Shaping a minibinder for a Glossina phosphatase

The target is a phosphotyrosine protein phosphatase I domain-containing protein from Glossina, possibly just one domain of it.

Target sequence: MKSMSILFVCLGNTCRSPMAEAIMRDLCDELELSWVIDSAGLRSWNVGRRPDERCLKILEENGLSTKHYGRMVNLDDFRNFDYIVCMDETNANELQAMSEMVGRKCKARIEQLTSYSHNDGEEMIKDPFFTRGLNGFRCAFNQISRCCRVFIKQVQHRENHGFSLPLGQN

Starting minibinder: MKTLESLIHDMKEIVREMKLLQKLIKNDNDDDKEFKKEVKKRYDRAKEAFIKNLKEYIELKKKQ

This is the structural model for those sequences.
């Protein structure tokens, strides 16, 4: 049984990626997977800070919690994680540029979380920070949960058999 | 890994973020206090990060 290491990345590391980290850790606990789960951001201004209170509230509503403090992605993350999973195309472009600086020592697969979606119209996980109320955060939670469940199945199949399961055709 | 170019880039990104957040603070048609509190927190954090980057820029500039 191979242990995978997963780094979730969004811009600020306060809303989407800490939420994804908490969700994935809970799913891994439920499935008895000893995977390493962390999250990080692409911008500096939330380093050392707790996640957004609305993120924490939605996690609590779903029986989850986190001890995460914001941090930036660094070049060692590309050498140490099997997967770096981001929330939108802008995240992916920045991460790809960073991976090129690491070169052949980069072991991480860089993917958007919505690549693990059965819904072809699901192009990204929008930043809920700019929404009012909690609905934007609930939508992100539900979307991330669905994608994380598909992610686990795909990664387990890929690591056991060397190829991916079909998506969008069930 | 910090260079003068990277510090300038980061400061530009921070200013863009602060301008967006200021618009949200000024555009006040409702009473979503939690949203406003988070916006103000992020604005203050961005300001702190800008000052930090500016100090680093000045120090690195002195070493040239």
């Amino acid at each position: 049984m191979k242990s995978m290491s997963i780094l979730f990345v969004c811009l600020g590391n306060t809303c989407r990626s800490p939420m994804a980290e908490a969700i994935m850790r809970d799913l891994c606990d439920e499935l008895e997977l000893s995977w390493v789960i962390d999250s990080a951001g692409l911008r500096s201004w939330n380093v050392g800070r707790r996640p957004d209170e609305r993120c924490l509230k939605i996690l609590e509503e779903n029986g989850l919690s986190t001890k995460h403090y914001g941090r930036m992605v660094n070049l060692d993350d590309f050498r140490n994680f099997d997967y770096i999973v981001c929330m939108d195309e802008t995240n992916a472009n920045e991460l790809q540029a960073m991976s090129e600086m690491v070169g052949r020592k980069c072991k991480a697969r860089i993917e958007q979380l919505t690549s693990y979606s059965h819904n072809d119209g699901e192009e990204m996980i929008k930043d809920p920070f700019f929404t009012r109320g909690l609905n934007g955060f609930r939508c992100a939670f539900n979307q991330i949960s669905r994608c994380c469940r598909v992610f686990i199945k795909q990664v387990q199949h890929r690591e056991n058999h060397g190829f991916s399961l079909p998506l969008g055709q069930n | 890994m910090k260079t003068l170019e990277s510090l300038i880039h980061d400061m530009k990104e921070i200013v863009r973020e602060m301008k967006l957040l200021q618009k949200l603070i000024k555009n006040d048609n409702d009473d979503d206090k939690e949203f406003k509190k988070e916006v103000k927190k992020r604005y203050d954090r961005a300001k702190e990060a800008f000052i930090k980057n500016l100090k680093e820029y000045i120090e690195l500039k002195k070493k040239q």

Nothing here is measured in a lab: every structure and outcome is a computer prediction.

The first round swaps the binder's lysine 41 to arginine. Lys41, in helix 2, only grazes the target's Glu53. Is the swap predicted to hurt or help binding?

Result: It hurts, so the starting design remains the running best. The variant cannot be placed on the target with confidence, and so faint an original contact does not explain why.

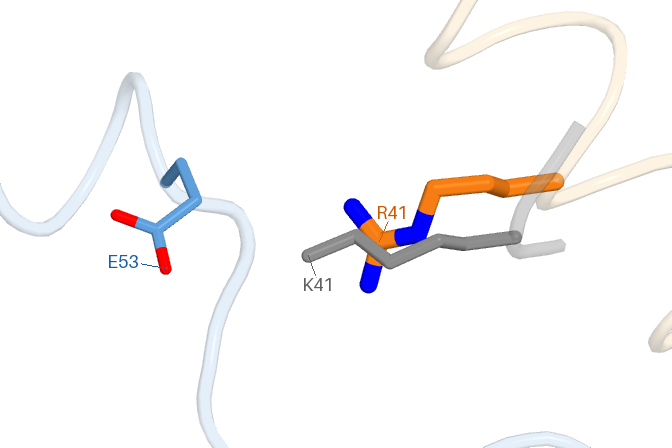
Lysine 41 to arginine near the target's Glu53, with the old side chain gray, the new one orange and target residues blue. Throughout, dashed lines are the polar contacts of just the one model drawn; the description keeps to bonds found in a majority of the models.

In helix 1, the binder's Leu20 rests against the target's Phe130. Is the leucine 20 to arginine variant predicted to be the better binder?

Result: Yes, predicted better, and it becomes the running best. Arg20 still lies against Phe130, and the binder's Arg42 gains contact with the target's Trp45. Arginine may suit this spot because it can cover an aromatic ring while its charged tip stays in water.

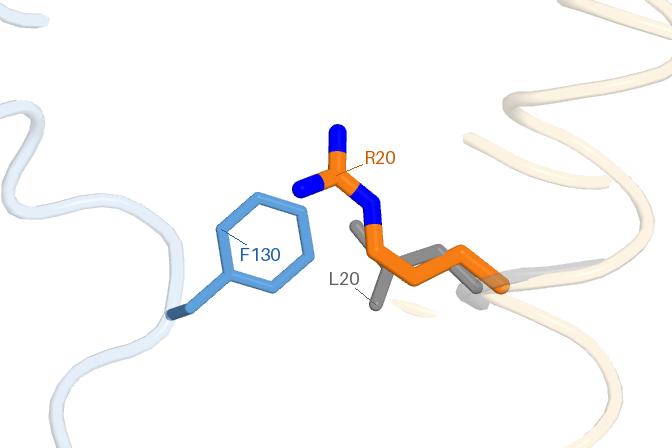
Leucine 20 to arginine, with the target's Phe130.

The binder's Arg42, in helix 2, hydrogen-bonds to the target's Thr14 and packs against its Trp45 and Phe129. With arginine 42 swapped to phenylalanine, is predicted binding stronger or weaker?

Result: Much weaker, and the swap is dropped. No reliable bound arrangement emerges. A neutral, rigid ring probably cannot replace arginine's combination of reach, charge and hydrogen bonding.

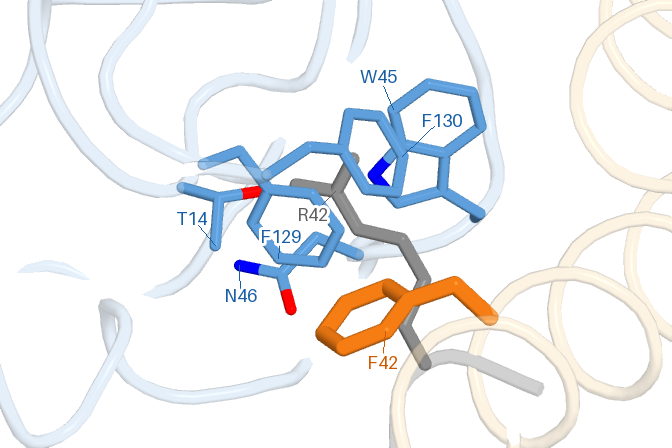
Arginine 42 to phenylalanine, with the target's Thr14, Trp45, Asn46, Phe129 and Phe130.

Farther along helix 2, the binder's Asn53 just brushes the target's Ser44. Is modelled binding better after swapping asparagine 53 to valine, or not?

Result: It is worse, so Asn53 stays. Valine brushes Ser44 just as lightly, and the contacts offer no explanation for the loss.

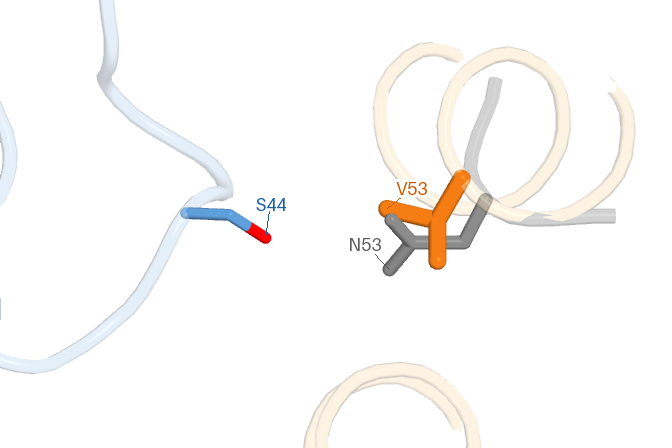
Asparagine 53 to valine, with the target's Ser44.

The next round returns to lysine 41 to arginine, now in the binder carrying Arg20. Lys41 still only skims the target's Glu53. Does the swap hurt or help predicted binding here?

Result: It hurts badly and is dropped. Again the binder's placement is uncertain. The cause is unclear, but keeping the same charge evidently does not guarantee a harmless swap.

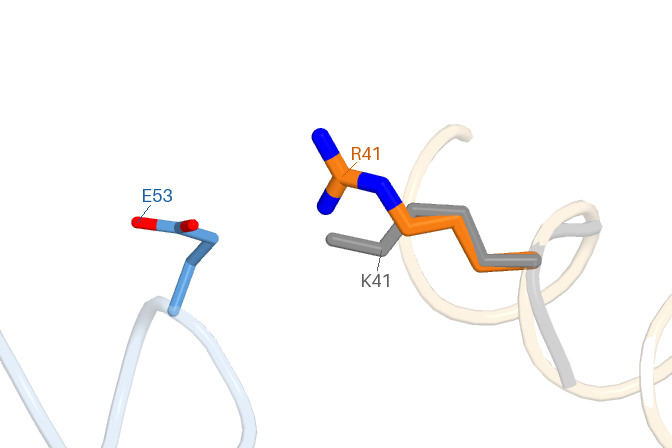
Lysine 41 to arginine, with the target's Glu53.

The binder's Arg45, in helix 2, hydrogen-bonds to the target's Asn46 and presses against its Arg49, putting like charges close together. Is the arginine 45 to asparagine variant predicted to bind better?

Result: Yes, predicted far better, and it is the new running best. Asn45 packs against the target's Arg49 and hydrogen-bonds to it, giving up the bond to Asn46. The binder's Glu38 gains contact with the target's Phe129, while binder residues Ile14, Ala46 and Ala49 lose theirs with the target's Trp45. Replacing charge repulsion with a hydrogen bond likely outweighs those losses.

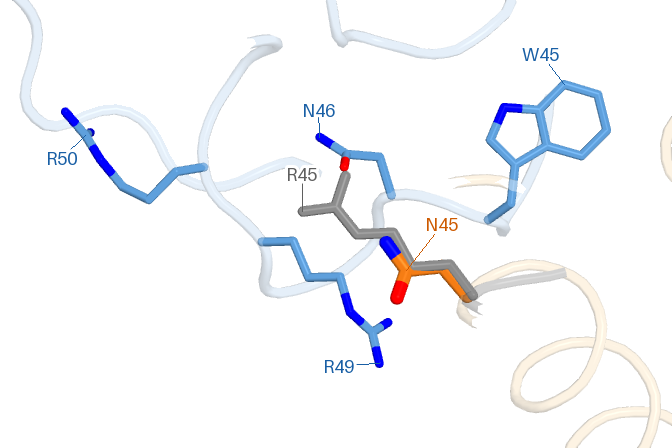
Arginine 45 to asparagine, with the target's Trp45, Asn46, Arg49 and Arg50.

Back in helix 1, the binder's Leu21 sits against the target's Phe130. Does leucine 21 to valine make predicted binding stronger or weaker?

Result: Neither; it is about equal, and Leu21 stays. Valine also reaches Phe130, suggesting that a smaller hydrophobic side chain is enough here.

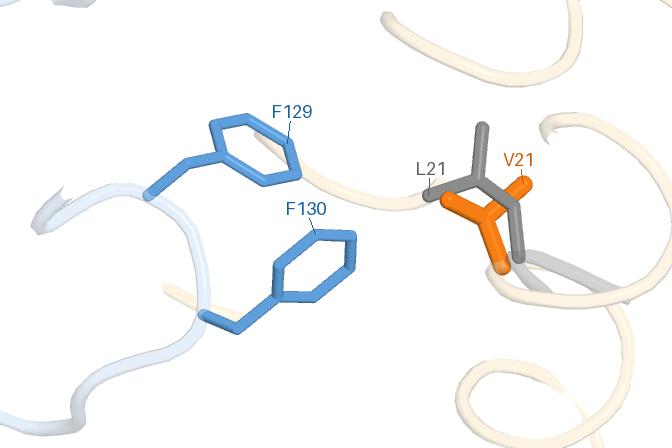
Leucine 21 to valine, with the target's Phe129 and Phe130.

The binder's Phe35, in helix 2, packs against the target's Phe130 and Arg132. Is computed binding better after phenylalanine 35 to tyrosine, or not?

Result: Not better; essentially unchanged, so the running best stands. Tyrosine keeps the same partners, presumably because it keeps the ring. The binder's Arg42 loses its hydrogen bond to the target's Thr14 with no evident net cost.

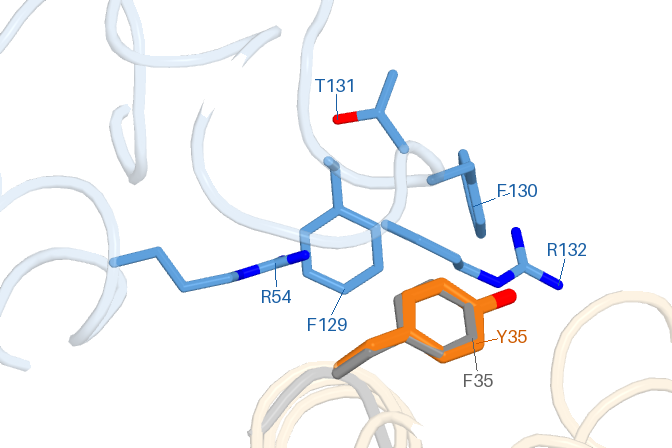
Phenylalanine 35 to tyrosine, with the target's Arg54, Phe129, Phe130, Thr131 and Arg132.

The binder's Lys37, also in helix 2, has no lasting contact with the target. Is lysine 37 to arginine expected to hurt or help binding?

Result: Neither, and the swap is set aside. Arg37 also stays clear of the target, which probably explains the indifference, although the binder's Glu34 picks up contact with the target's Lys57.

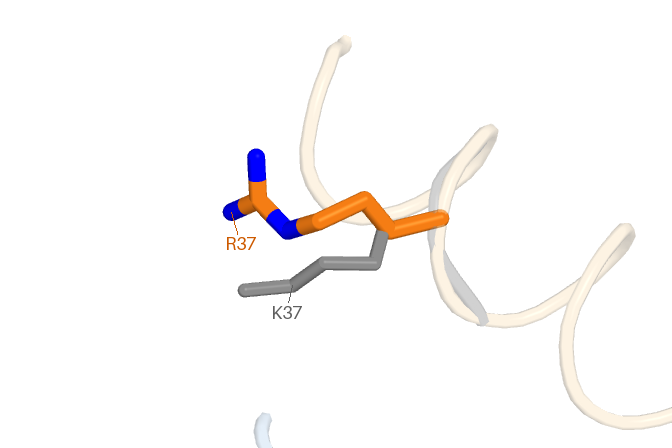
Lysine 37 to arginine, with no target residue close enough to draw.

In the running best, Glu34 of helix 2 leans on the target's Arg54. Is the glutamate 34 to leucine variant predicted to be the better binder?

Result: No, predicted comparable, so Glu34 stays. Leucine touches the target's Glu53, Arg54 and Lys57. These are all charged, so the wider contact may offer a hydrophobic side chain little reward.

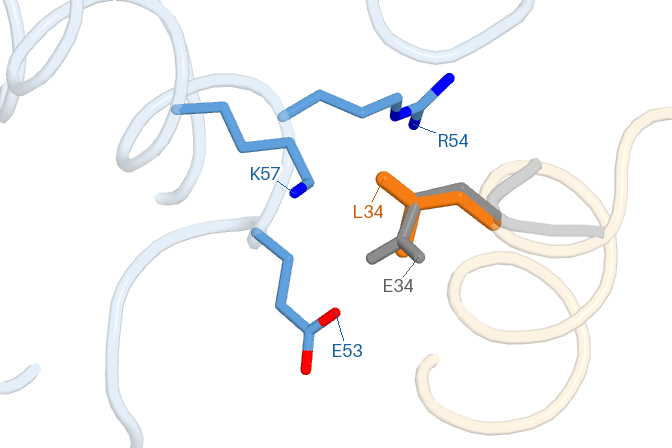
Glutamate 34 to leucine, with the target's Glu53, Arg54 and Lys57.

Another round tries arginine 42 to phenylalanine, this time with Asn45 in the binder. Arg42 still hydrogen-bonds to the target's Thr14 and lies against its Trp45 and Phe129. Is predicted binding stronger or weaker?

Result: Weaker, and Arg42 stays. Phenylalanine keeps the aromatic partners but loses the bond to Thr14. The binder's Glu13 and Ile14 gain contact with the target's Trp45, and its Asn45 bonds to the target's Asn46, without making up the difference. Since the Thr14 bond vanished harmlessly in the Tyr35 variant, arginine's charge or shape probably matters too.

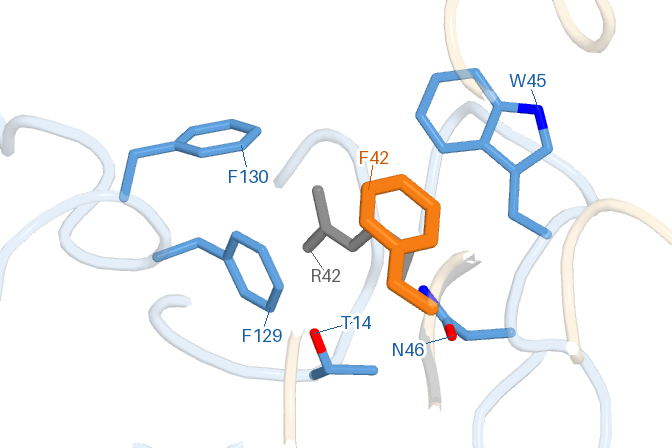
Arginine 42 to phenylalanine, with the target's Thr14, Trp45, Asn46, Phe129 and Phe130.

In the loop between the binder's helices, Asn29 makes no consistent contact with the target. Is modelled binding better after asparagine 29 to aspartate, or not?

Result: Not better; about the same, and the swap is left behind. Asp29 finds no steady partner either, so its added charge seems to go unused.

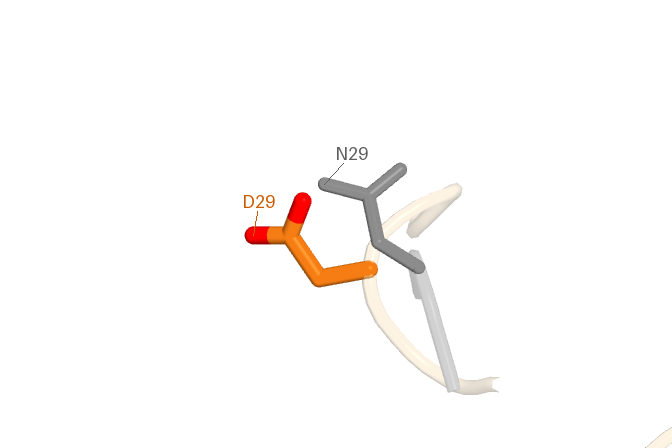
Asparagine 29 to aspartate, with no target residue close enough to draw.

The binder's Ala49, in helix 2, nestles against the target's Ser44. Does alanine 49 to arginine hurt or help predicted binding?

Result: It hurts greatly, and Ala49 stays. The new arginine touches the target's Ser44 and Trp45, and the binder's Asn45 bonds to the backbone of that tryptophan. However, the binder's Glu13 loses its packing and salt bridge with the target's Arg43, and the binder's Arg42 loses its bond to the target's Thr14. The bulky, positive side chain may push this end of the interface out of position.

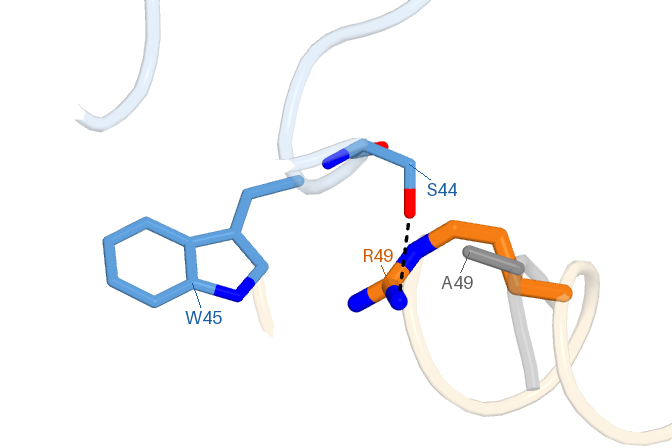
Alanine 49 to arginine, with the target's Ser44 and Trp45.

At the binder's flexible beginning, Met1 has no stable contact with the target. Is the methionine 1 to histidine variant predicted to bind better?

Result: No, predicted comparable, and the running best holds. Histidine makes no lasting contact either, so this position appears to lie outside the interface.

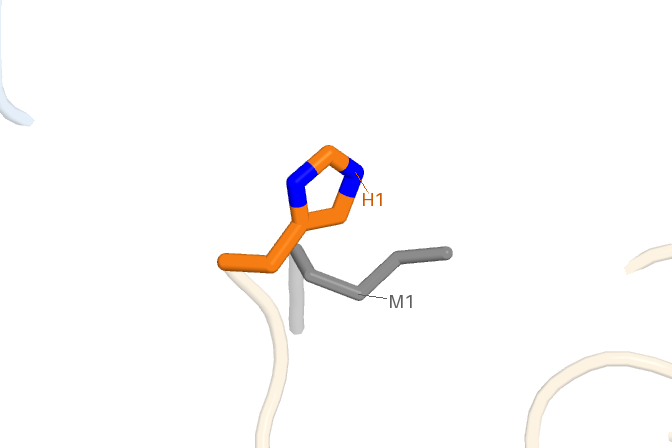
Methionine 1 to histidine, with no target residue close enough to draw.

The binder's Phe35 comes up again, its ring against the target's Phe130 and Arg132. With phenylalanine 35 swapped to aspartate, is predicted binding stronger or weaker?

Result: Far weaker, and the swap is dropped. The variant has no dependable position on the target. Aspartate might seem a match for Arg132, but it is short and charged. Given that tyrosine is tolerated, the ring's broad packing surface is likely what counts.

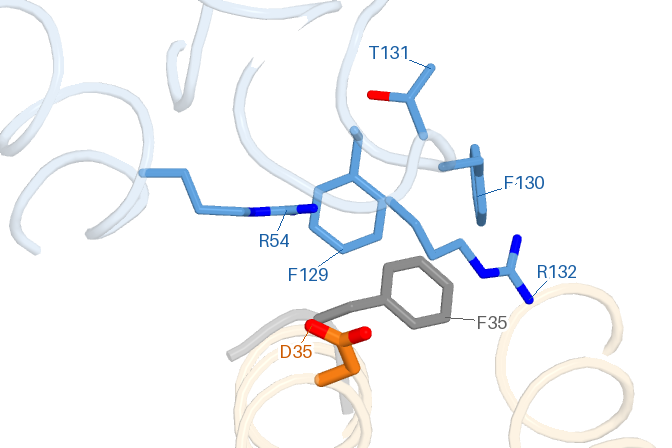
Phenylalanine 35 to aspartate, laid onto the earlier design's pose, with the target's Arg54, Phe129, Phe130, Thr131 and Arg132.

In helix 1, the binder's Glu17 lies against the target's Trp45. Is computed binding better after glutamate 17 to leucine, or not?

Result: It is far worse, so Glu17 stays. Leucine touches the target's Trp45, Phe129 and Phe130, but contacts shift elsewhere. The binder's Asp30 loses its salt bridge to the target's Arg132. The binder's Asp32 forms one instead, while losing its packing on Arg132 and its bond to the backbone of the target's Gly133. The binder's Lys41 pairs with the target's Glu53, and the binder's Arg42 ends up near the target's like-charged Arg54. That repulsion and the disturbed loop may outweigh the added hydrophobic contact.

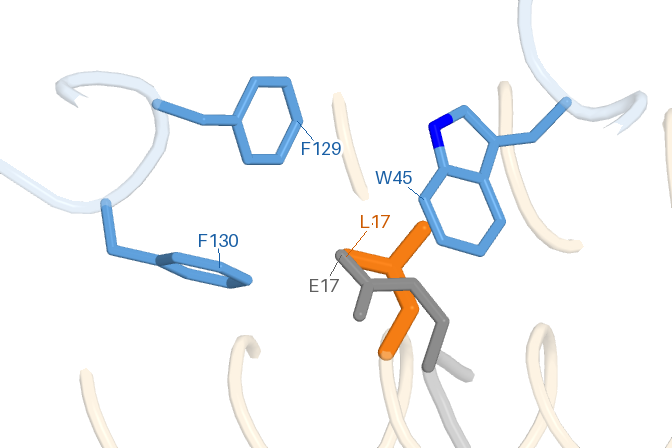
Glutamate 17 to leucine, with the target's Trp45, Phe129 and Phe130.

The best design overall carries leucine 20 to arginine and arginine 45 to asparagine. It is predicted to bind far better than the start, with a confidently modelled interface.

Final minibinder: MKTLESLIHDMKEIVREMKRLQKLIKNDNDDDKEFKKEVKKRYDNAKEAFIKNLKEYIELKKKQ

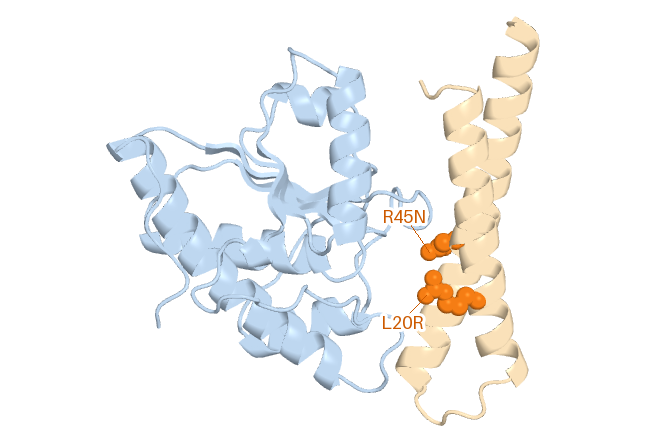
The final complex, with the target pale blue, the binder pale orange and side chains that differ from the start as orange spheres.

The predictions favor a binder that covers the target's aromatic loop residues and respects the charges around them. At the target's Phe130, they favor arginine at binder position 20, leucine or valine at 21 and an aromatic ring at 35. Beside the target's Trp45 and Phe129, they favor arginine at 42, with glutamate at 17 against the tryptophan. Facing the target's Arg49, they prefer a neutral hydrogen-bonding partner, asparagine at 45, and against its Ser44, a small residue at 49.

The modelled interface also relies on contacts not directly tested. The binder's Glu13, Asp30 and Glu48 form salt bridges with the target's Arg43, Arg132 and Arg49, respectively. Its Leu24 and Val39 pack on the target's Phe130 and Phe129, and its Asp32 and Glu38 hydrogen-bond to the target's backbone.

The predictions disfavor arginine at binder positions 41, 45 and 49, aspartate at 35, and the hydrophobic replacements tried at 17, 42 and 53. The swaps at 1, 29, 34 and 37 make little difference, and touching more of the target does not by itself improve predicted binding.